# Shaping a nanobody against a bacterial YdhG-like protein

The target is a bacterial YdhG-like domain-containing protein: MKSDAHTVDDYLSELDPERKRILIAVRQFILNNLQPGFAEGMQYGMIGYYVPHSRYPAGYHCKPSEPLPFLSLASQKNYCSLYAMSLYSDADQLKAFQERWKQSGKKLNMGKSCIRFKQTDDLALDLIAEHLRAISVEDWIATYERLAKR

The starting nanobody, numbered sequentially rather than by an antibody scheme: QVQLVESGGGSVQAGGSLRLSCAASGTIDDLFSVGWFRQAPGKEREGVAALIVPFDQTYYADSVKGRFTVSLDNAKNTVYLQMNSLKPEDTALYYCAARELFIANPFDSSGYDYWGQGTQVTVSA

In silico complex, binder last:
Amino acid sequence: MKSDAHTVDDYLSELDPERKRILIAVRQFILNNLQPGFAEGMQYGMIGYYVPHSRYPAGYHCKPSEPLPFLSLASQKNYCSLYAMSLYSDADQLKAFQERWKQSGKKLNMGKSCIRFKQTDDLALDLIAEHLRAISVEDWIATYERLAKR
Amino acid sequence: QVQLVESGGGSVQAGGSLRLSCAASGTIDDLFSVGWFRQAPGKEREGVAALIVPFDQTYYADSVKGRFTVSLDNAKNTVYLQMNSLKPEDTALYYCAARELFIANPFDSSGYDYWGQGTQVTVSA
Repeated sequence: MKSDAHTVDDYLSELDPERKRILIAVRQFILNNLQPGFAEGMQYGMIGYYVPHSRYPAGYHCKPSEPLPFLSLASQKNYCSLYAMSLYSDADQLKAFQERWKQSGKKLNMGKSCIRFKQTDDLALDLIAEHLRAISVEDWIATYERLAKR
Repeated sequence: QVQLVESGGGSVQAGGSLRLSCAASGTIDDLFSVGWFRQAPGKEREGVAALIVPFDQTYYADSVKGRFTVSLDNAKNTVYLQMNSLKPEDTALYYCAARELFIANPFDSSGYDYWGQGTQVTVSA
């Protein structure tokens, strides 16, 4: 069920203790690895990480009143979801990421253009960190604009 | 691989309603976008409606706003297109299309990887 929470802290406070603990840990991991210029806030009923309108006024083509999404984190009924828009923007990049994840020895559960997990140990955090650290706000805007021209 | 099967097409008088179904062989949870496209004889294929699955957001072409509604039934792994107040101009072969990856423009047919074979909708005056 989508949350009506207006802040990330309110969203987290709605979760049961185990889910709250897991999402707090992953939230902190994301914040430690995002490049400068991305913002955090509630977006589409999830914890969103996005390019603010001050940096990219055009916003998201599908809904221009919303800023351009980059990453989303959510608690679902049976699992947690990490949506990584930039990872899912290029089929070759995604395939390479999946191969490296398998080599780490961890199972990869992907669906809804997201990585699904039940605990932080399910995640190949080193791989995710590498991906996040590699992408500036300017890089994501440039990638997004190339995709939108199609 | 995702296979898509459309159904629910048919003939109807102007002002009538039809509901199209798009059943997916894989889970719709693995998709980023499901789009409805149509092609009338002698015309270019055009986007009609779309669902951005992870955001639960729907989009409509101006020509169908207020008349058509997209919905998702997760239990049946099916996306629906409810078409009300049908006009002869809505006569076309209707396609369901899907994309697993991020899509910037959900009405860009070149962005979709999987396509159904289509279902015919005919609206008589």

Every structure and outcome here comes from a computed assessment of the interface, and none has been confirmed by experiment.

## Contacts across the three binding loops

The first mutant, L31Y/D56E/Y59F/E100Q, ranks far worse than the starting design, which remains the template for further replacements. In the template, binder Tyr59 rests against target Cys62, and the backbone of binder Glu100 hydrogen-bonds to target Ser113. Binder Leu31 and Asp56 only graze the target. The mutant cannot be placed reliably, so its contacts cannot tell us which replacement does the damage.

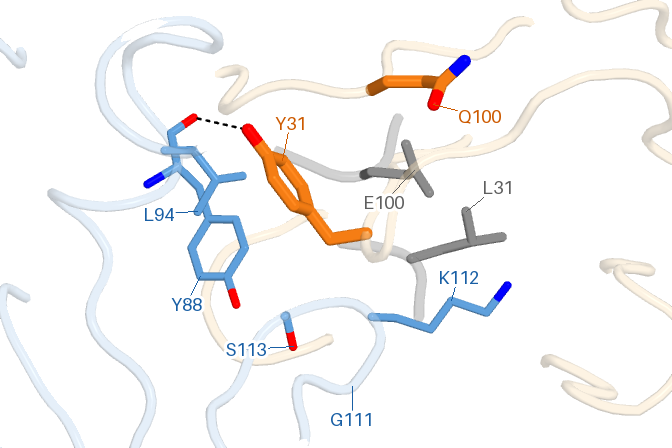
L31Y and E100Q with target Tyr88, Lys112 and Ser113, showing old side chains in gray, new ones in orange and target residues in blue. Dashes in these pictures mark polar contacts in a single prediction; the text follows the consensus of the predictions, so the two can differ.

N105R ranks about the same as the template and is not kept. Binder Asn105 lies against target His61. Arginine preserves that contact, adds a hydrogen bond to the histidine and reaches target Ala148, yet these additions bring no clear benefit.

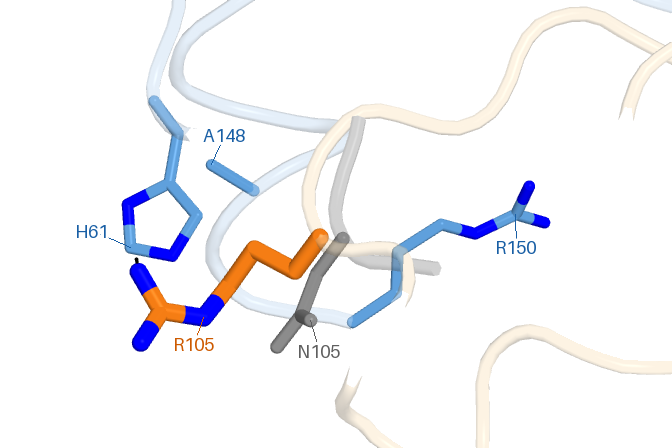
N105R with target His61, Ala148 and Arg150.

Q57S/A104P/P106V/D108S is expected neither to help nor to hurt, and the template stays. Binder Ser57 loses the glutamine's contact with target Tyr44, while binder Ser108 gains a hydrogen bond to the backbone of target Arg150. The binder's new Pro104 and Val106 keep their predecessors' partners. Losses and gains may cancel, or each may matter little.

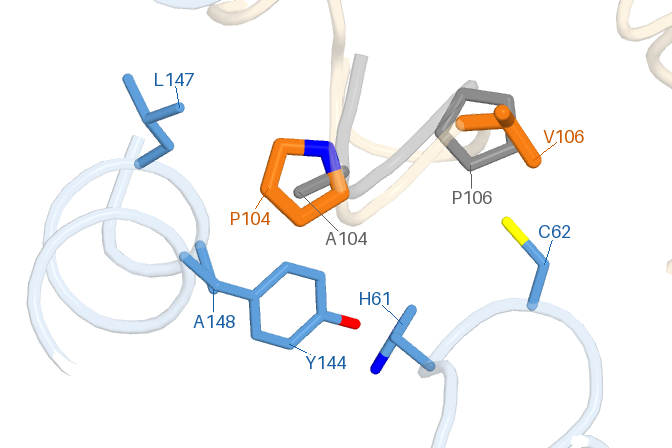
A104P and P106V with target Cys62, Tyr144, Leu147 and Ala148.

L31F leaves predicted binding essentially unchanged and is set aside. Leucine and phenylalanine at this CDR1 position both merely brush target Ser113, so the ring probably has little surface to bury.

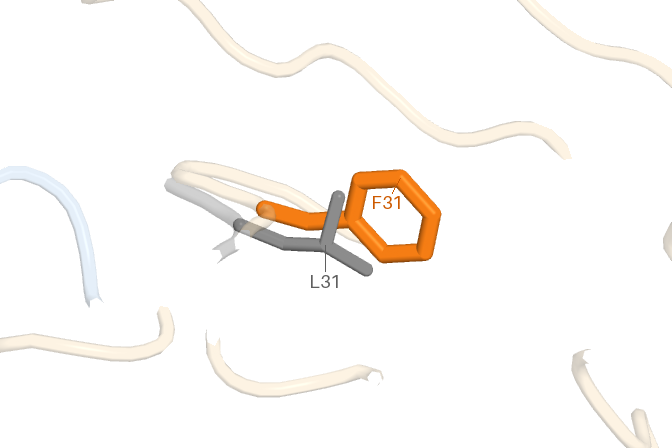
L31F, with no target residue close enough to be drawn.

## The surface around target Tyr60 and Met85

F102G is far less likely to bind, by the model, and is dropped. Binder Phe102, in CDR3, sits among target Tyr60, Met85, Tyr88, Trp140, Tyr144 and Leu147, an aromatic and aliphatic lining well suited to a phenyl ring. With glycine, no dependable binding arrangement emerges. The likely cause is an emptied hydrophobic pocket, perhaps compounded by a more flexible loop.

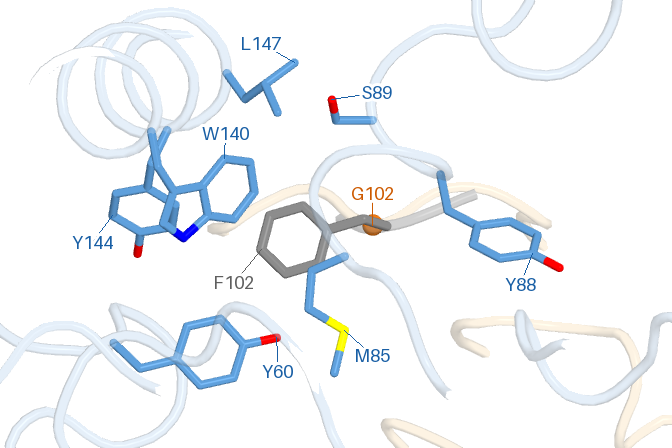
F102G laid onto the template's pose, with target Tyr60, Met85, Tyr88, Trp140 and Tyr144.

F55W is predicted to bind more tightly and becomes the template. Binder Phe55, in CDR2, lies against target Tyr44, Met46, Tyr60, Pro69 and Met85, and tryptophan keeps all but Met46. Its larger ring may cover this hydrophobic patch more fully. The effect could also be indirect: binder Tyr59 gains contact with target Tyr60 and a hydrogen bond to target Glu66, although binder Ile52 and Phe102 give up some packing.

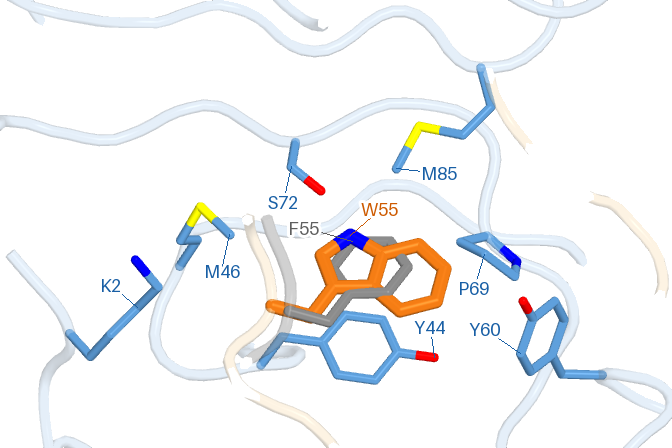
F55W with target Tyr44, Met46, Tyr60, Pro69 and Met85.

## CDR3, CDR2 and the target's C-terminal end

L101G/S110G ranks better, and both replacements are carried forward. Binder Leu101 leans on target Tyr88 and Ala91, whereas glycine hardly reaches the target, and binder position 110 loses its faint contact with target Arg150. Meanwhile, binder Phe102 leaves target Tyr88 and Ser89 and regains target Tyr60. Lost packing does not readily explain a gain. A freer loop may let the phenyl ring settle differently, but neither glycine is tested alone.

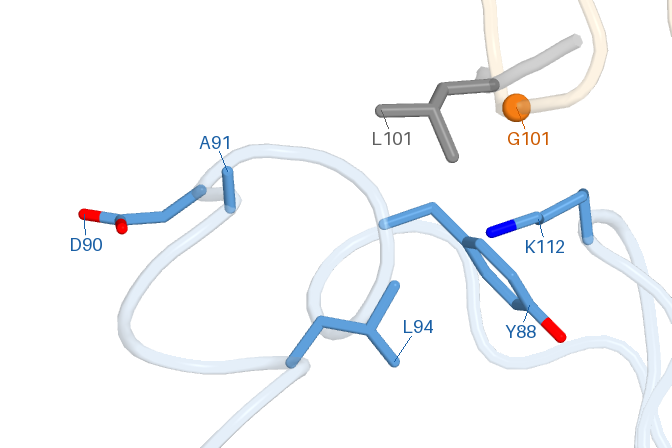
L101G with target Tyr88, Ala91 and Lys112.

P54V/Y59N/N105R/G111Q is more likely to bind, by the model, and takes over as the template. Binder Val54 keeps the proline's contact with target Tyr83, adds target Lys112 and makes a backbone hydrogen bond to target Lys2. Binder Asn59 trades the tyrosine's broad packing and its bond to target Glu66 for a hydrogen bond to the backbone of target Cys62. In CDR3, Arg105 still engages target His61 and now bonds to the backbone of target Ala148. Binder Gln111 bonds to the backbone of target Leu147, where glycine had no lasting contact.

Pairing polar side chains with exposed target backbone is a plausible source of the gain. No single replacement can take the credit, however, and N105R alone was neutral in the starting design.

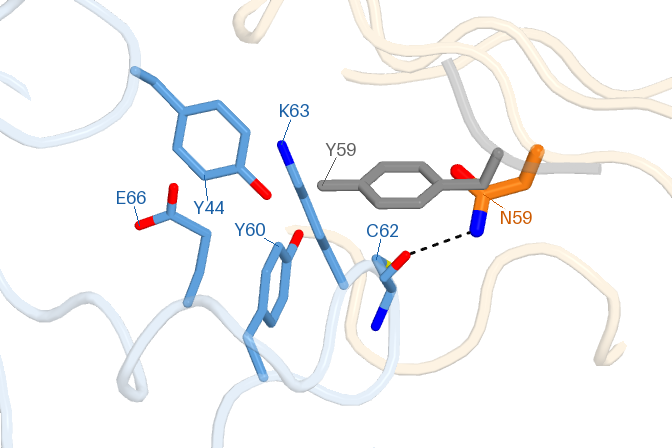
Y59N with target Tyr60, Cys62, Lys63 and Glu66.

A104P ranks level with the template and is not adopted. Alanine and proline both nestle against Tyr144, Leu147 and Ala148 on the target's last helix, which suggests that either compact, nonpolar residue fits.

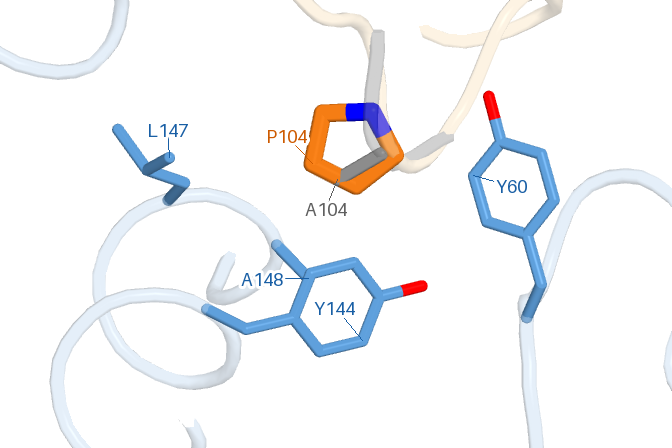
A104P with target Tyr144, Leu147 and Ala148.

D108R is expected to help, and it joins the template. Binder Asp108 simply rests against target Arg150. Arginine lies along target Lys149 and hydrogen-bonds to the backbone of both Lys149 and Arg150. Placing a positive charge beside these basic residues looks unfavorable, but a long donor side chain can reach their backbone oxygens, which probably matters more here. Target Arg150 also gains a salt bridge with binder Asp113, though it comes near the like charge of binder Arg99.

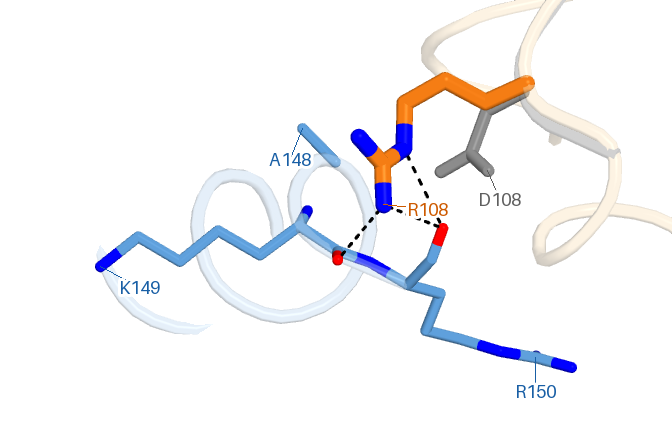
D108R with target Ala148, Lys149 and Arg150.

With G101S, predicted binding is about the same, so glycine stays. Serine makes fuller contact with target Tyr88, and binder Phe102 regains target Leu147, but the salt bridge from binder Asp113 to target Arg150 disappears. Since leucine was also dispensable here, packing from this position seems to count for little.

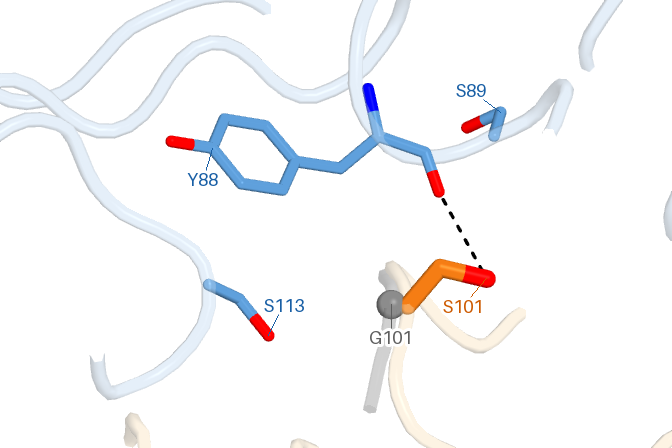
G101S with target Tyr88, Ser89 and Ser113.

R108K ranks about equally, and the template keeps its arginine. Lysine likewise hydrogen-bonds to the backbone of target Lys149 and Arg150, while its packing shifts from the former to the latter. This supports the idea that a long, positive donor matters more than arginine's particular shape.

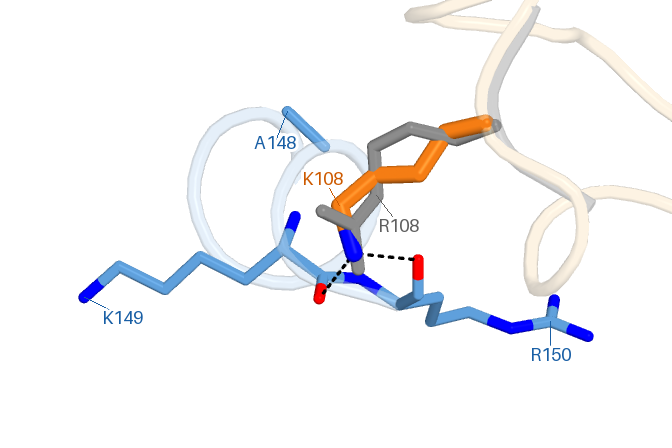
R108K with target Ala148, Lys149 and Arg150.

## CDR1 and its neighboring loops

D30H/V54Y/A104L/R108D is predicted to bind far more weakly and is discarded. The nanobody adopts a different pose. Binder His30 lacks the aspartate's salt bridge to target Arg116 and its backbone bond to target Lys112. Binder position 54 moves from target Tyr83 and Lys112 to Tyr44 and Gly45. Binder Leu104 loses target Leu147 and Ala148 while reaching His61 and Met85, and binder Asp108 has no stable partner.

Bulkier residues may not fit the old pose, and reversing D108R probably adds to the cost. Because the whole binder moves, the individual effects cannot be separated.

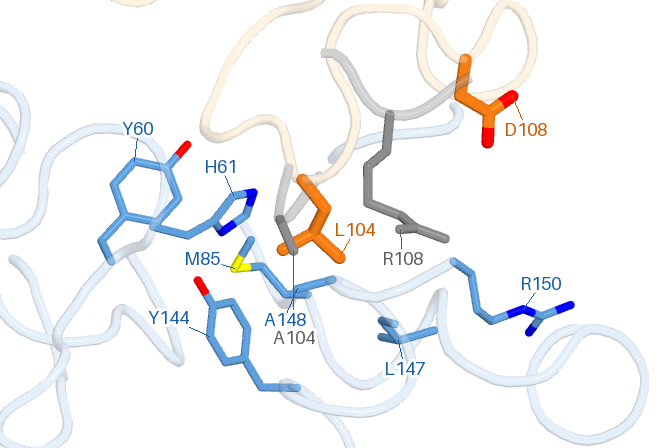
A104L and R108D with target His61, Met85, Tyr144, Leu147 and Arg150.

D29E makes no real difference to the ranking and is not retained. Binder Asp29 uses its backbone to hydrogen-bond to target Lys112 and Arg116. Glutamate keeps a backbone bond to that lysine and lies against it. An interaction made through the main chain would plausibly tolerate a slightly longer side chain.

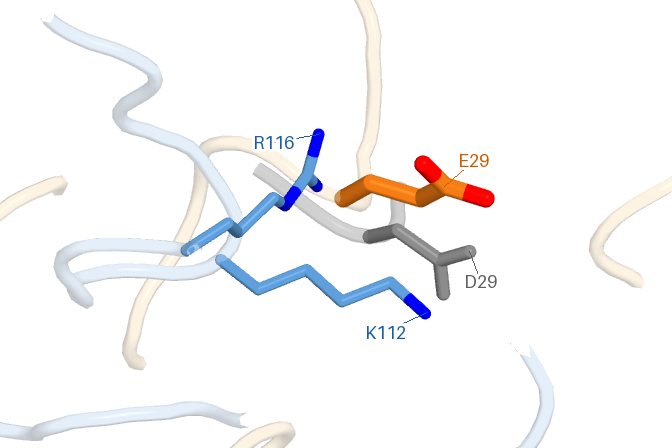
D29E with target Lys112 and Arg116.

W55G is expected to hurt greatly, so tryptophan stays. Binder Trp55 now covers target Tyr44, Met46, Tyr60, Pro69 and Met85, and hydrogen-bonds to Tyr60. Glycine only skims target Lys2 and Tyr44. Nearby, binder Val54 loses its packing and binder Gln57 its hydrogen bond to target Tyr44. The order of tryptophan, then phenylalanine, with a steep fall for glycine, suggests that a large ring both fills this patch and holds CDR2 in place.

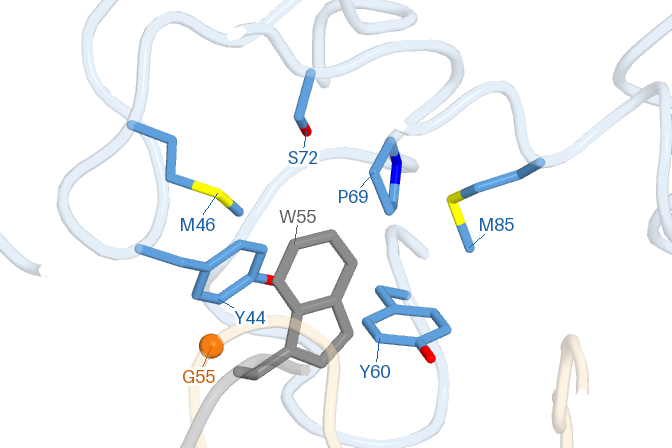
W55G with target Tyr44, Met46, Tyr60, Pro69 and Met85.

## The interface as a whole

The best design carries P54V/F55W/Y59N/L101G/N105R/D108R/S110G/G111Q. It ranks far better than the start, and its interface is predicted with confidence.

Its sequence is: QVQLVESGGGSVQAGGSLRLSCAASGTIDDLFSVGWFRQAPGKEREGVAALIVVWDQTNYADSVKGRFTVSLDNAKNTVYLQMNSLKPEDTALYYCAAREGFIARPFRSGQYDYWGQGTQVTVSA

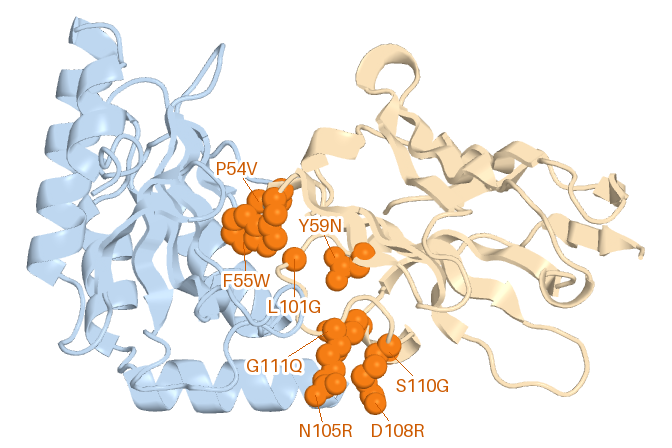
The final complex, with the target in pale blue, the binder in pale orange and side chains that differ from the start as orange spheres.

The predictions favor aromatic anchors at binder positions 55 and 102, filling the hydrophobic surface around target Tyr60 and Met85. Tryptophan is the best residue tried at 55, and phenylalanine suits 102. At binder position 108 they favor arginine or lysine, reaching the backbone of the target's C-terminal end. Support for binder Val54, the glycines at 101 and 110, and the hydrogen-bonding residues at 59, 105 and 111 is less direct, since these help only as tested in groups.

The binder tolerates the single replacements tried at 29, 31 and 101, and either alanine or proline at 104. The predictions argue for caution about combining added bulk at 54 and 104 with the loss of Asp30 and Arg108. Most clearly, they argue against removing either aromatic anchor.